# A helical minibinder against a bacterial NTF2 family protein

The target is a bacterial member of the nuclear transport factor 2 (NTF2) family. Its site is a surface of β-strands with adjoining loops, where aromatic and aliphatic side chains lie among charged ones.

Target sequence: MDIEAFMKGYQAAWQERDDQRFCALFAADGAYHNTPFAVQKGHEQLAQYWQRVKLQEDVKVTYEILARAPRSGIAHWHTTYQVASEELFKIWAASTGTHLLQRQPGDPLPRLVLDGALRAEFDDAGLCRECWIWWHSQVASA

The binder has 68 residues and faces this site with helices 2 and 3.

Starting sequence: SVDVEKDTEEEVRKEIRYLAKGDEHFVEIFMDMYRKVKESHKKDKEAGRKHAAFLFGMLEFVKEIKSQ

Folding the sequences together gives this model.
């Protein structure tokens, strides 16, 4: 698998909210750095991490390949989704350090827009050994 | 390294261009992301600093790939 095939699978796993498709992109000990400060390693942790994706609705992912190398690549990606629960909102706010959104429990949950980049590295079997994402997120305009 | 509070846009562009080995397509994309980070930083300084760390953490790998 190369960066183009990985991004097609990553798009599908996210849009379909399918944790098993997400895990299948990775080697058994593959690592997903969902921020510079956190890592999910191995299929058990990858599947557990993807449970937050199952709390998203109307997920739309697009991407562009920025760089290709024999066993690695870089992509630029955009994602929008509807936050579908208070639980997801708290997870997002905590992971981004977002403190100044003035929202009370019971207020409408936001749609988010993420602008991101990704680097992936692949093993000899063509599975992702290590993936890093970097991204900015904001509440979408109404 | 880049400091969202102190560096000018021109200083940041030069750093991104250096790390991207002059690939102007990379520079355009990353400058757009940086401007979004700056806007967020005006509204929420802690979130802005975290997003800047997200963005510039990636740029450390760009030079390696461009050398392959």
């Amino acid at each position: 698998m190369d960066i183009e095939a990985f991004m097609k699978g990553y798009q599908a796993a996210w849009q379909e909210r399918d944790d098993q498709r997400f895990c299948a992109l990775f080697a058994a000990d593959g690592a997903y750095h969902n921020t510079p400060f956190a890592v999910q390693k191995g299929h058990e942790q990858l599947a557990q991490y993807w449970q937050r994706v199952k709390l998203q609705e109307d997920v739309k992912v697009t991407y562009e390949i920025l760089a290709r190398a024999p066993r690695s690549g870089i992509a630029h990606w955009h994602t929008t989704y509807q936050v579908a629960s208070e639980e997801l909102f708290k997870i997002w706010a905590a992971s981004t350090g977002t403190h100044l959104l003035q929202r009370q429990p019971g207020d409408p949950l936001p749609r988010l827009v993420l602008d991101g980049a990704l680097r992936a590295e692949f093993d000899d079997a063509g599975l992702c050994r290590e993936c890093w994402i970097w991204w900015h997120s904001q509440v979408a305009s109404a | 390294s880049v400091d969202v509070e102190k560096d000018t846009e021109e200083e940041v562009r030069k750093e991104i261009r250096y790390l991207a080995k002059g690939d102007e397509h990379f520079v355009e994309i990353f400058m757009d992301m940086y401007r979004k980070v700056k806007e967020s930083h005006k509204k929420d300084k802690e979130a802005g600093r975290k997003h800047a760390a997200f963005l510039f953490g990636m740029l450390e790998f760009v030079k390696e790939i461009k050398s392959q």

All structures and all shifts in binding are predictions, not measurements. Each trial alters the working design, the best so far, and is compared with it. Target residues are labelled as such, and all others belong to the binder.

## The connecting loop and the helix faces

The first trial, D44I, greatly reduces predicted binding. In the loop between helices 2 and 3, D44 hydrogen-bonds to the backbone of target H99 and L100. An isoleucine side chain cannot do this, and the variant has no reliable placement, which suggests a lost polar anchor.

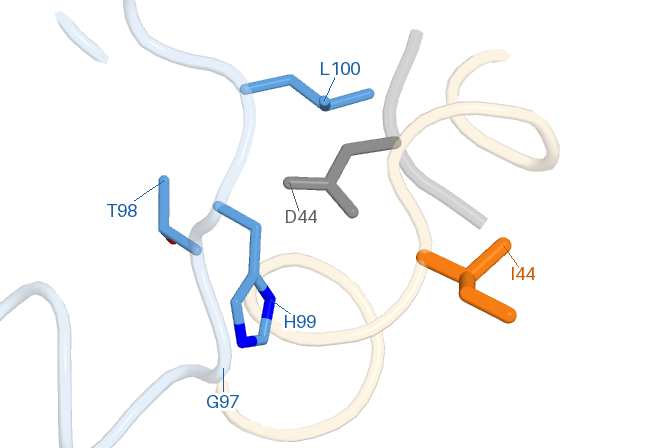
D44I laid onto the earlier design's pose near target H99 and L100, with the old side chain gray, the new one orange and target residues blue. These views use one predicted model apiece and draw its polar contacts as dashes; the discussion ignores those that don't recur across predictions.

With E64I, in helix 3, predicted binding goes down. The binder's E64 forms a salt bridge with target R119. The variant's pose is uncertain, but removing that charge pair is a plausible cause.

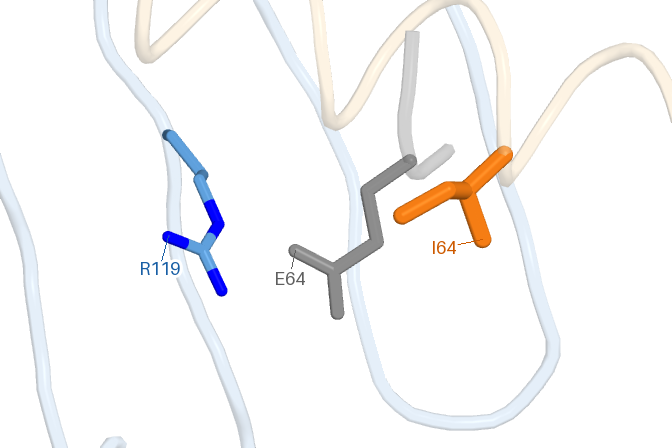
E64I beside target R119.

Together, V37L in helix 2 and L55H in helix 3 are very harmful to modelled binding. V37 only grazes target H136, and L55 target W134. With no dependable structure for the variant, neither the bulkier leucine nor the more polar histidine can be singled out.

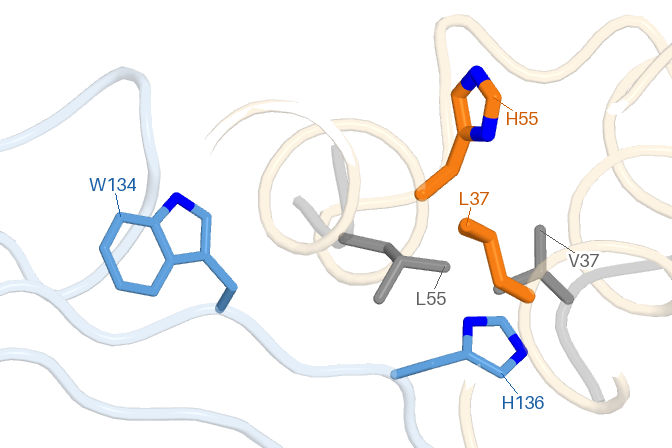
V37L and L55H with target W134 and H136.

What I65W does to predicted binding is essentially nothing. Near the end of helix 3, I65 rests against target G73, I74 and R119. Tryptophan leaves target G73, reaches target A67 and R68, and hydrogen-bonds to target S72, while hydrogen bonds around target H136 rearrange. Gains and losses may cancel.

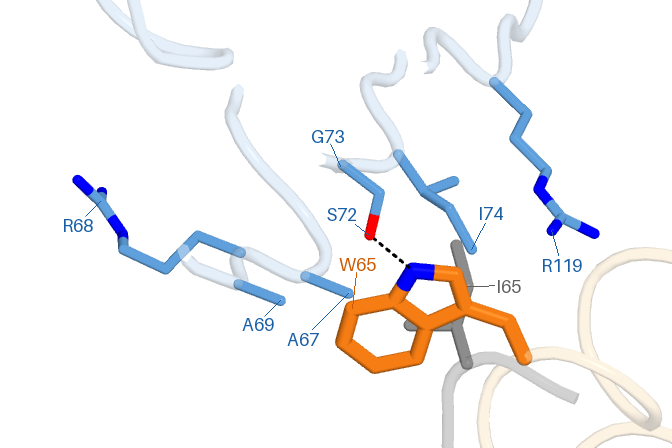
I65W among target A67, R68, S72, I74 and R119.

With K36L, in helix 2, computed binding falls. K36 forms a salt bridge with target D115 and lies against target H136. Leucine retains hydrocarbon but gives up the charge, a possible explanation, although the variant cannot be placed with confidence. The starting sequence remains the working design.

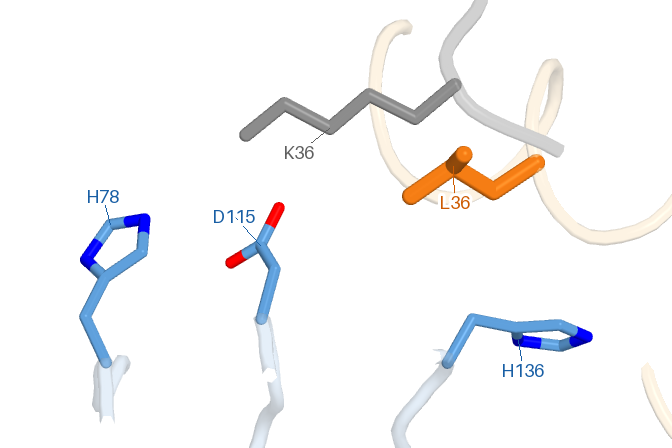
K36L near target H78, D115 and H136.

## Across the strands

F26I, in helix 2, is highly beneficial to predicted binding and enters the working design. Phenylalanine touches target L66 and A67, isoleucine only the former. Elsewhere, M33 gains target H76 and H51 gains target P36 and F37, while K36 and I65 lose some contact. The smaller side chain may let both helices settle more favorably.

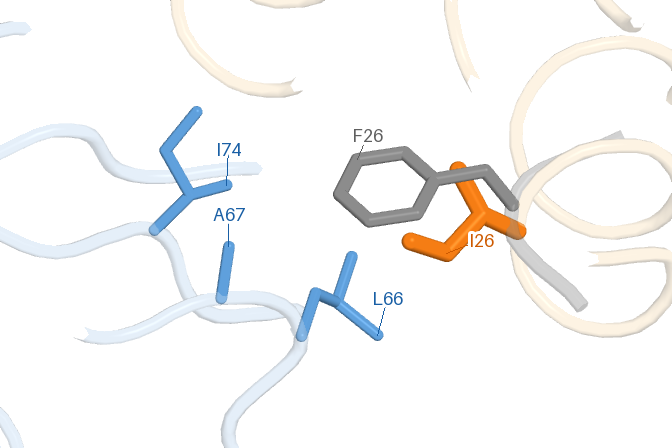
F26I beside target L66, A67 and I74.

M58I, in the middle of helix 3, does essentially nothing to modelled binding and is set aside. Methionine contacts target A117, L118, W132 and I133, whereas isoleucine contacts target I74, A117 and R119. F30 and F54 gain packing and H51 loses some, apparently an even exchange.

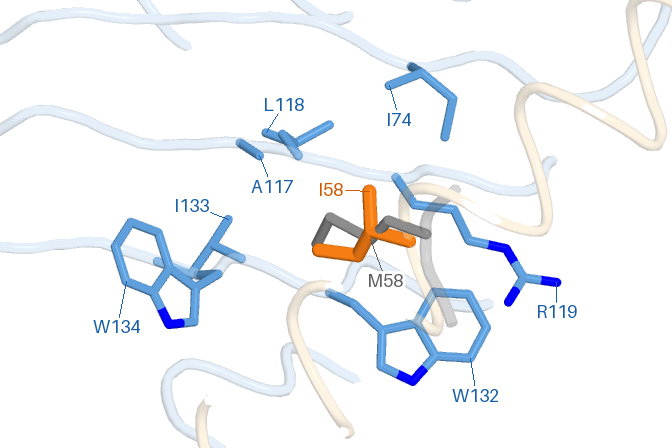
M58I with target I74, A117, L118, R119, W132 and I133.

With S40V, in helix 2, predicted binding stays put. Although S40 touches target H136 in the starting complex, it has no persistent partner in the working design, and valine finds none either.

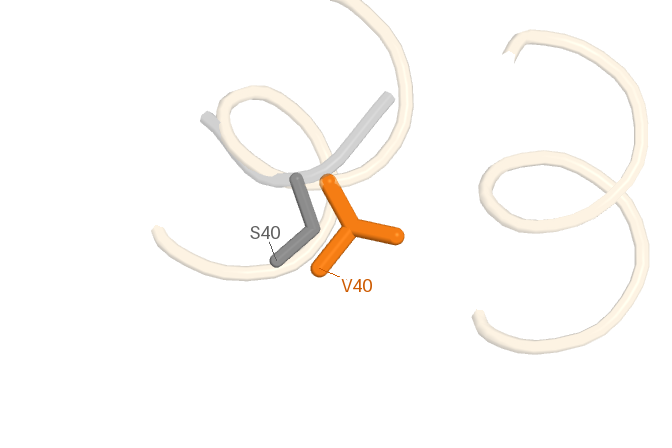
S40V, with no target residue near enough to be drawn.

M33I, also in helix 2, is harmful to computed binding. Methionine stretches across target H76, G116, A117 and W134, while isoleucine reaches only the tryptophan. A long, flexible side chain seems to suit the space over the small glycine and alanine.

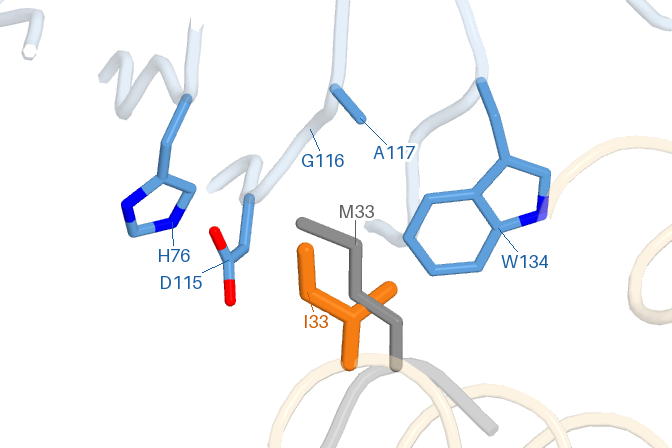
M33I with target H76, G116, A117 and W134.

The M58W variant reduces predicted binding. Tryptophan keeps target A117, W132 and I133 and exchanges target L118 for target R119 and W134. These contacts do not explain the decline, though the rigid ring may be too bulky for close seating.

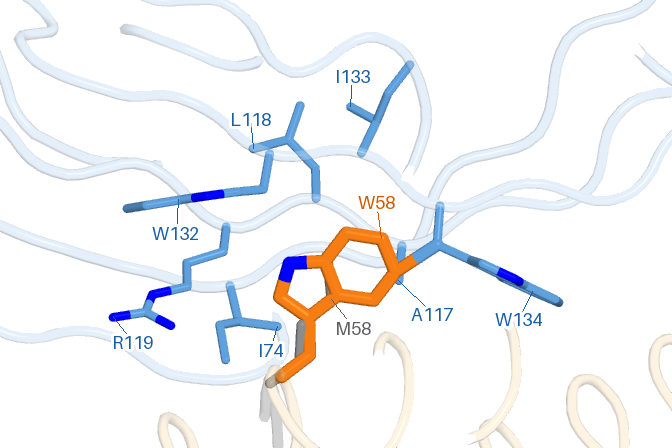
M58W among target A117, R119, W132, I133 and W134.

With F54M, in helix 3, modelled binding holds level. Methionine preserves the ring's contacts with target P36, W132 and W134 but loses target I133, and M33 slips off target G116. An aromatic ring appears dispensable here, although F54 stays in the working design.

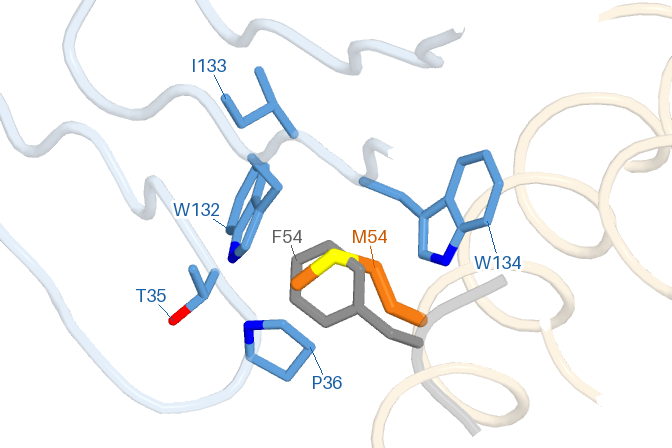
F54M near target P36, W132, I133 and W134.

The pair M33S and I65L is very harmful to predicted binding. Of methionine's partners, serine keeps only target W134. Position 65 shifts from target A67 and A69 to target A67, R68 and G73, and K36 loses its salt bridge to target D115. A cost from shortening residue 33 would agree with M33I, but neither change is tested alone.

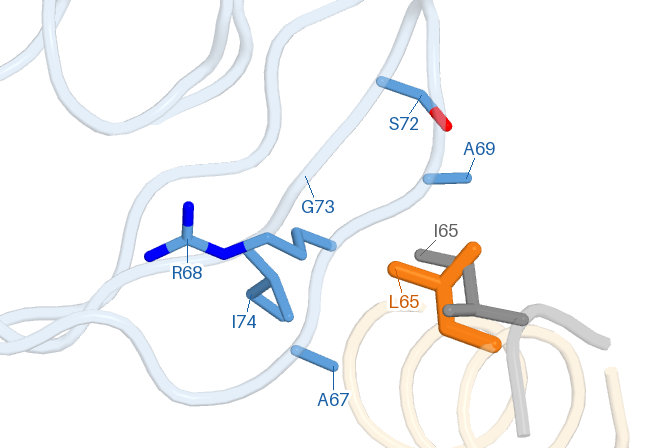
I65L with target A67, R68, A69 and G73.

## Along helix 3

Combining A47V with M58I improves predicted binding, and both are carried forward. A47 only brushes target F37, whereas valine sits against this loop residue's ring. I58 gives up target L118 and adds target I74, R119 and W134, while F30 gains target A117 and F54 gains target H33 and T35. Since M58I alone is neutral, the gain probably comes from the valine's hydrophobic contact, by itself or in concert with I58.

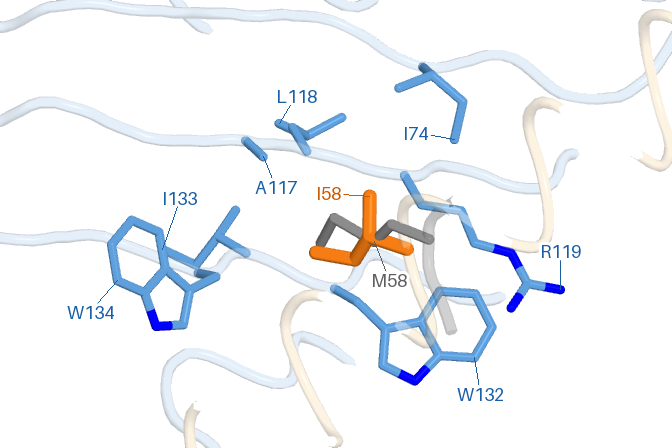
M58I, from the paired change, with target I74, A117, R119, W132 and W134.

With F54K, computed binding stays about the same, and phenylalanine is retained. Lysine covers much of the ring's surface, from target H33 to target W132, though not target W134. It also hydrogen-bonds to the backbone of target H33, T35 and I133, which may offset the cost of placing a charge in the interface.

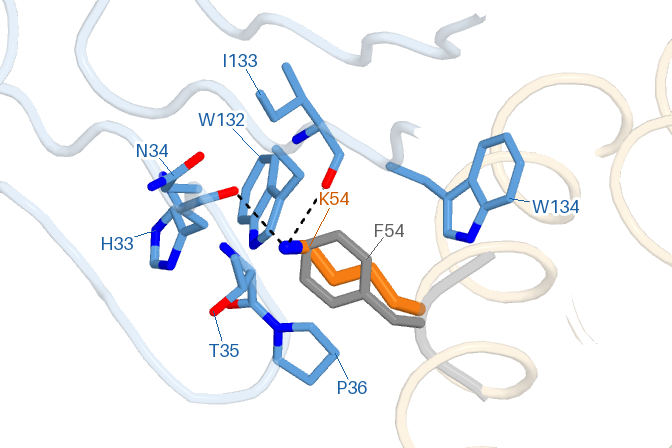
F54K among target H33, T35, P36, W132 and I133.

K66Q is harmful to predicted binding. Lysine makes only glancing contact with target L66, and glutamine has no lasting partner, so the contacts leave this result unexplained.

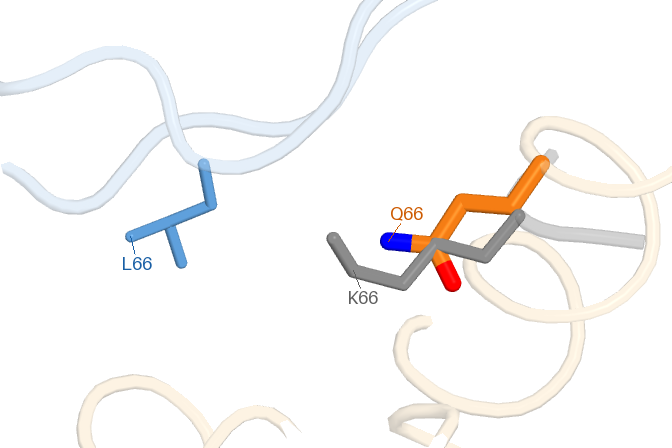
The binder's K66Q beside target L66.

Making F54Y and L55A together sharply reduces modelled binding. Tyrosine keeps most of phenylalanine's packing and hydrogen-bonds to the backbone of target H33 and I133. Alanine still touches target W134, as leucine does, but I58 loses target A117. Thinner cover over the tryptophan or an awkwardly placed hydroxyl could be responsible, and the trial cannot separate them.

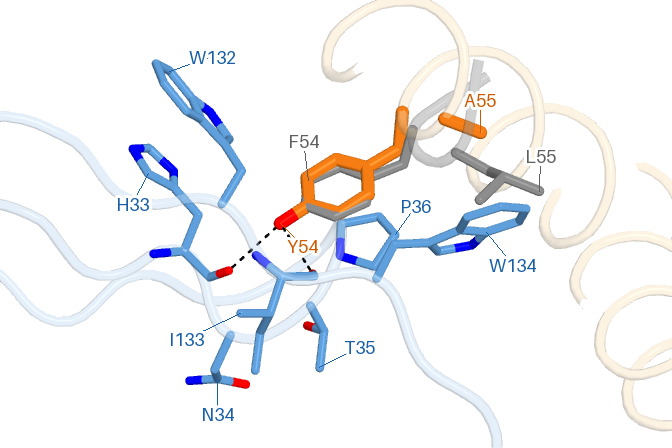
F54Y and L55A with target H33, P36, W132, I133 and W134.

## The polar margins

With F61R, in helix 3, predicted binding goes up, and the change joins the working design. Phenylalanine lies against target S72, I74 and R119. Arginine keeps the packing on the latter two, hydrogen-bonds to the serine and forms a salt bridge with target E121. These polar gains apparently outweigh repulsion from the nearby target R119.

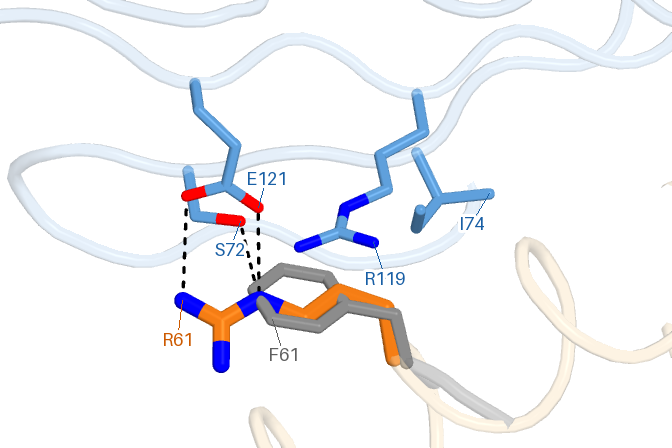
F61R with target S72, I74, R119 and E121.

K36R, in helix 2, is inconsequential for computed binding and is not kept. In this working design lysine leans on target W134 and H136, while arginine touches only the histidine. Preserving a long, positive side chain may be enough.

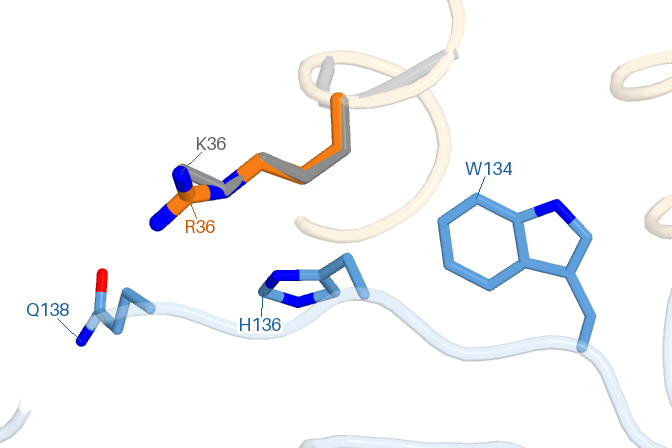
K36R near target W134, H136 and Q138.

R61K does essentially nothing to predicted binding, so arginine stays. Lysine loses the hydrogen bond to target S72 but retains the packing on target I74 and R119 and the salt bridge with target E121. This suggests that the charge pair matters more than the hydrogen bond.

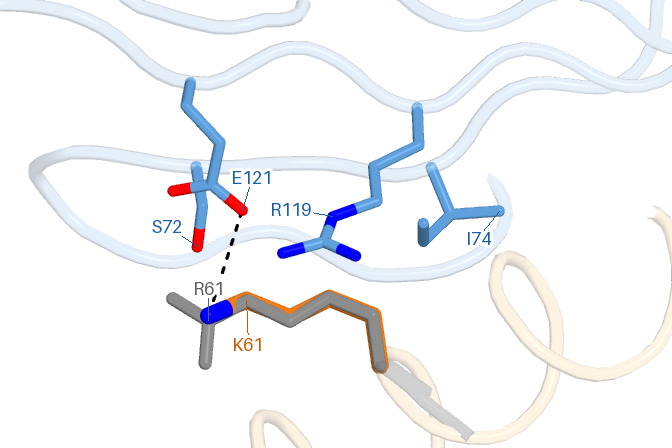
R61K with target S72, I74, R119 and E121.

## The whole interface

The best design overall carries F26I, A47V, M58I and F61R. Its interface is modelled with confidence, and it is predicted to bind far better than the start.

Final sequence: SVDVEKDTEEEVRKEIRYLAKGDEHIVEIFMDMYRKVKESHKKDKEVGRKHAAFLFGILERVKEIKSQ

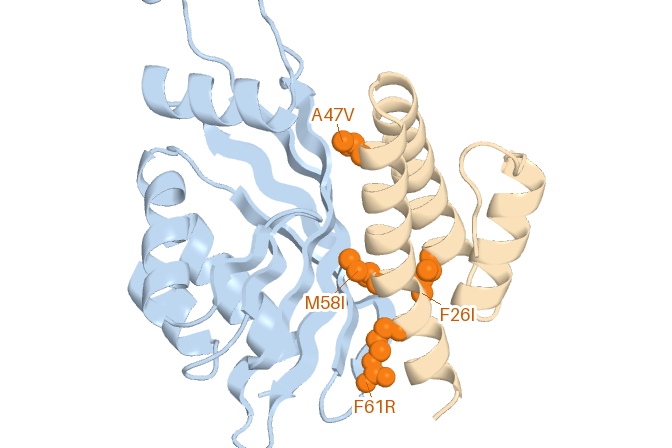
The final complex, with the target pale blue, the binder pale orange and side chains that differ from the start as orange spheres.

The predictions favor a hydrophobic center fitted by shape to target I74, A117, W132 and W134. This means a long methionine at binder position 33 and methionine or isoleucine at 58. Position 54 accepts phenylalanine, methionine or lysine, each offering a stretch of nonpolar surface. On the flanks, the models prefer isoleucine at 26 against target L66 and, alongside I58, valine at 47 against target F37.

Around that center, they favor a positive residue at 61 facing target E121, lysine or arginine at 36, and keeping D44, E64 and K66. They disfavor aliphatic replacements for the charges at 36, 44 and 64, a shorter side chain at 33 and tryptophan at 58. Leucine is also the cautious choice at 55, since both paired changes that replace it greatly weaken predicted binding.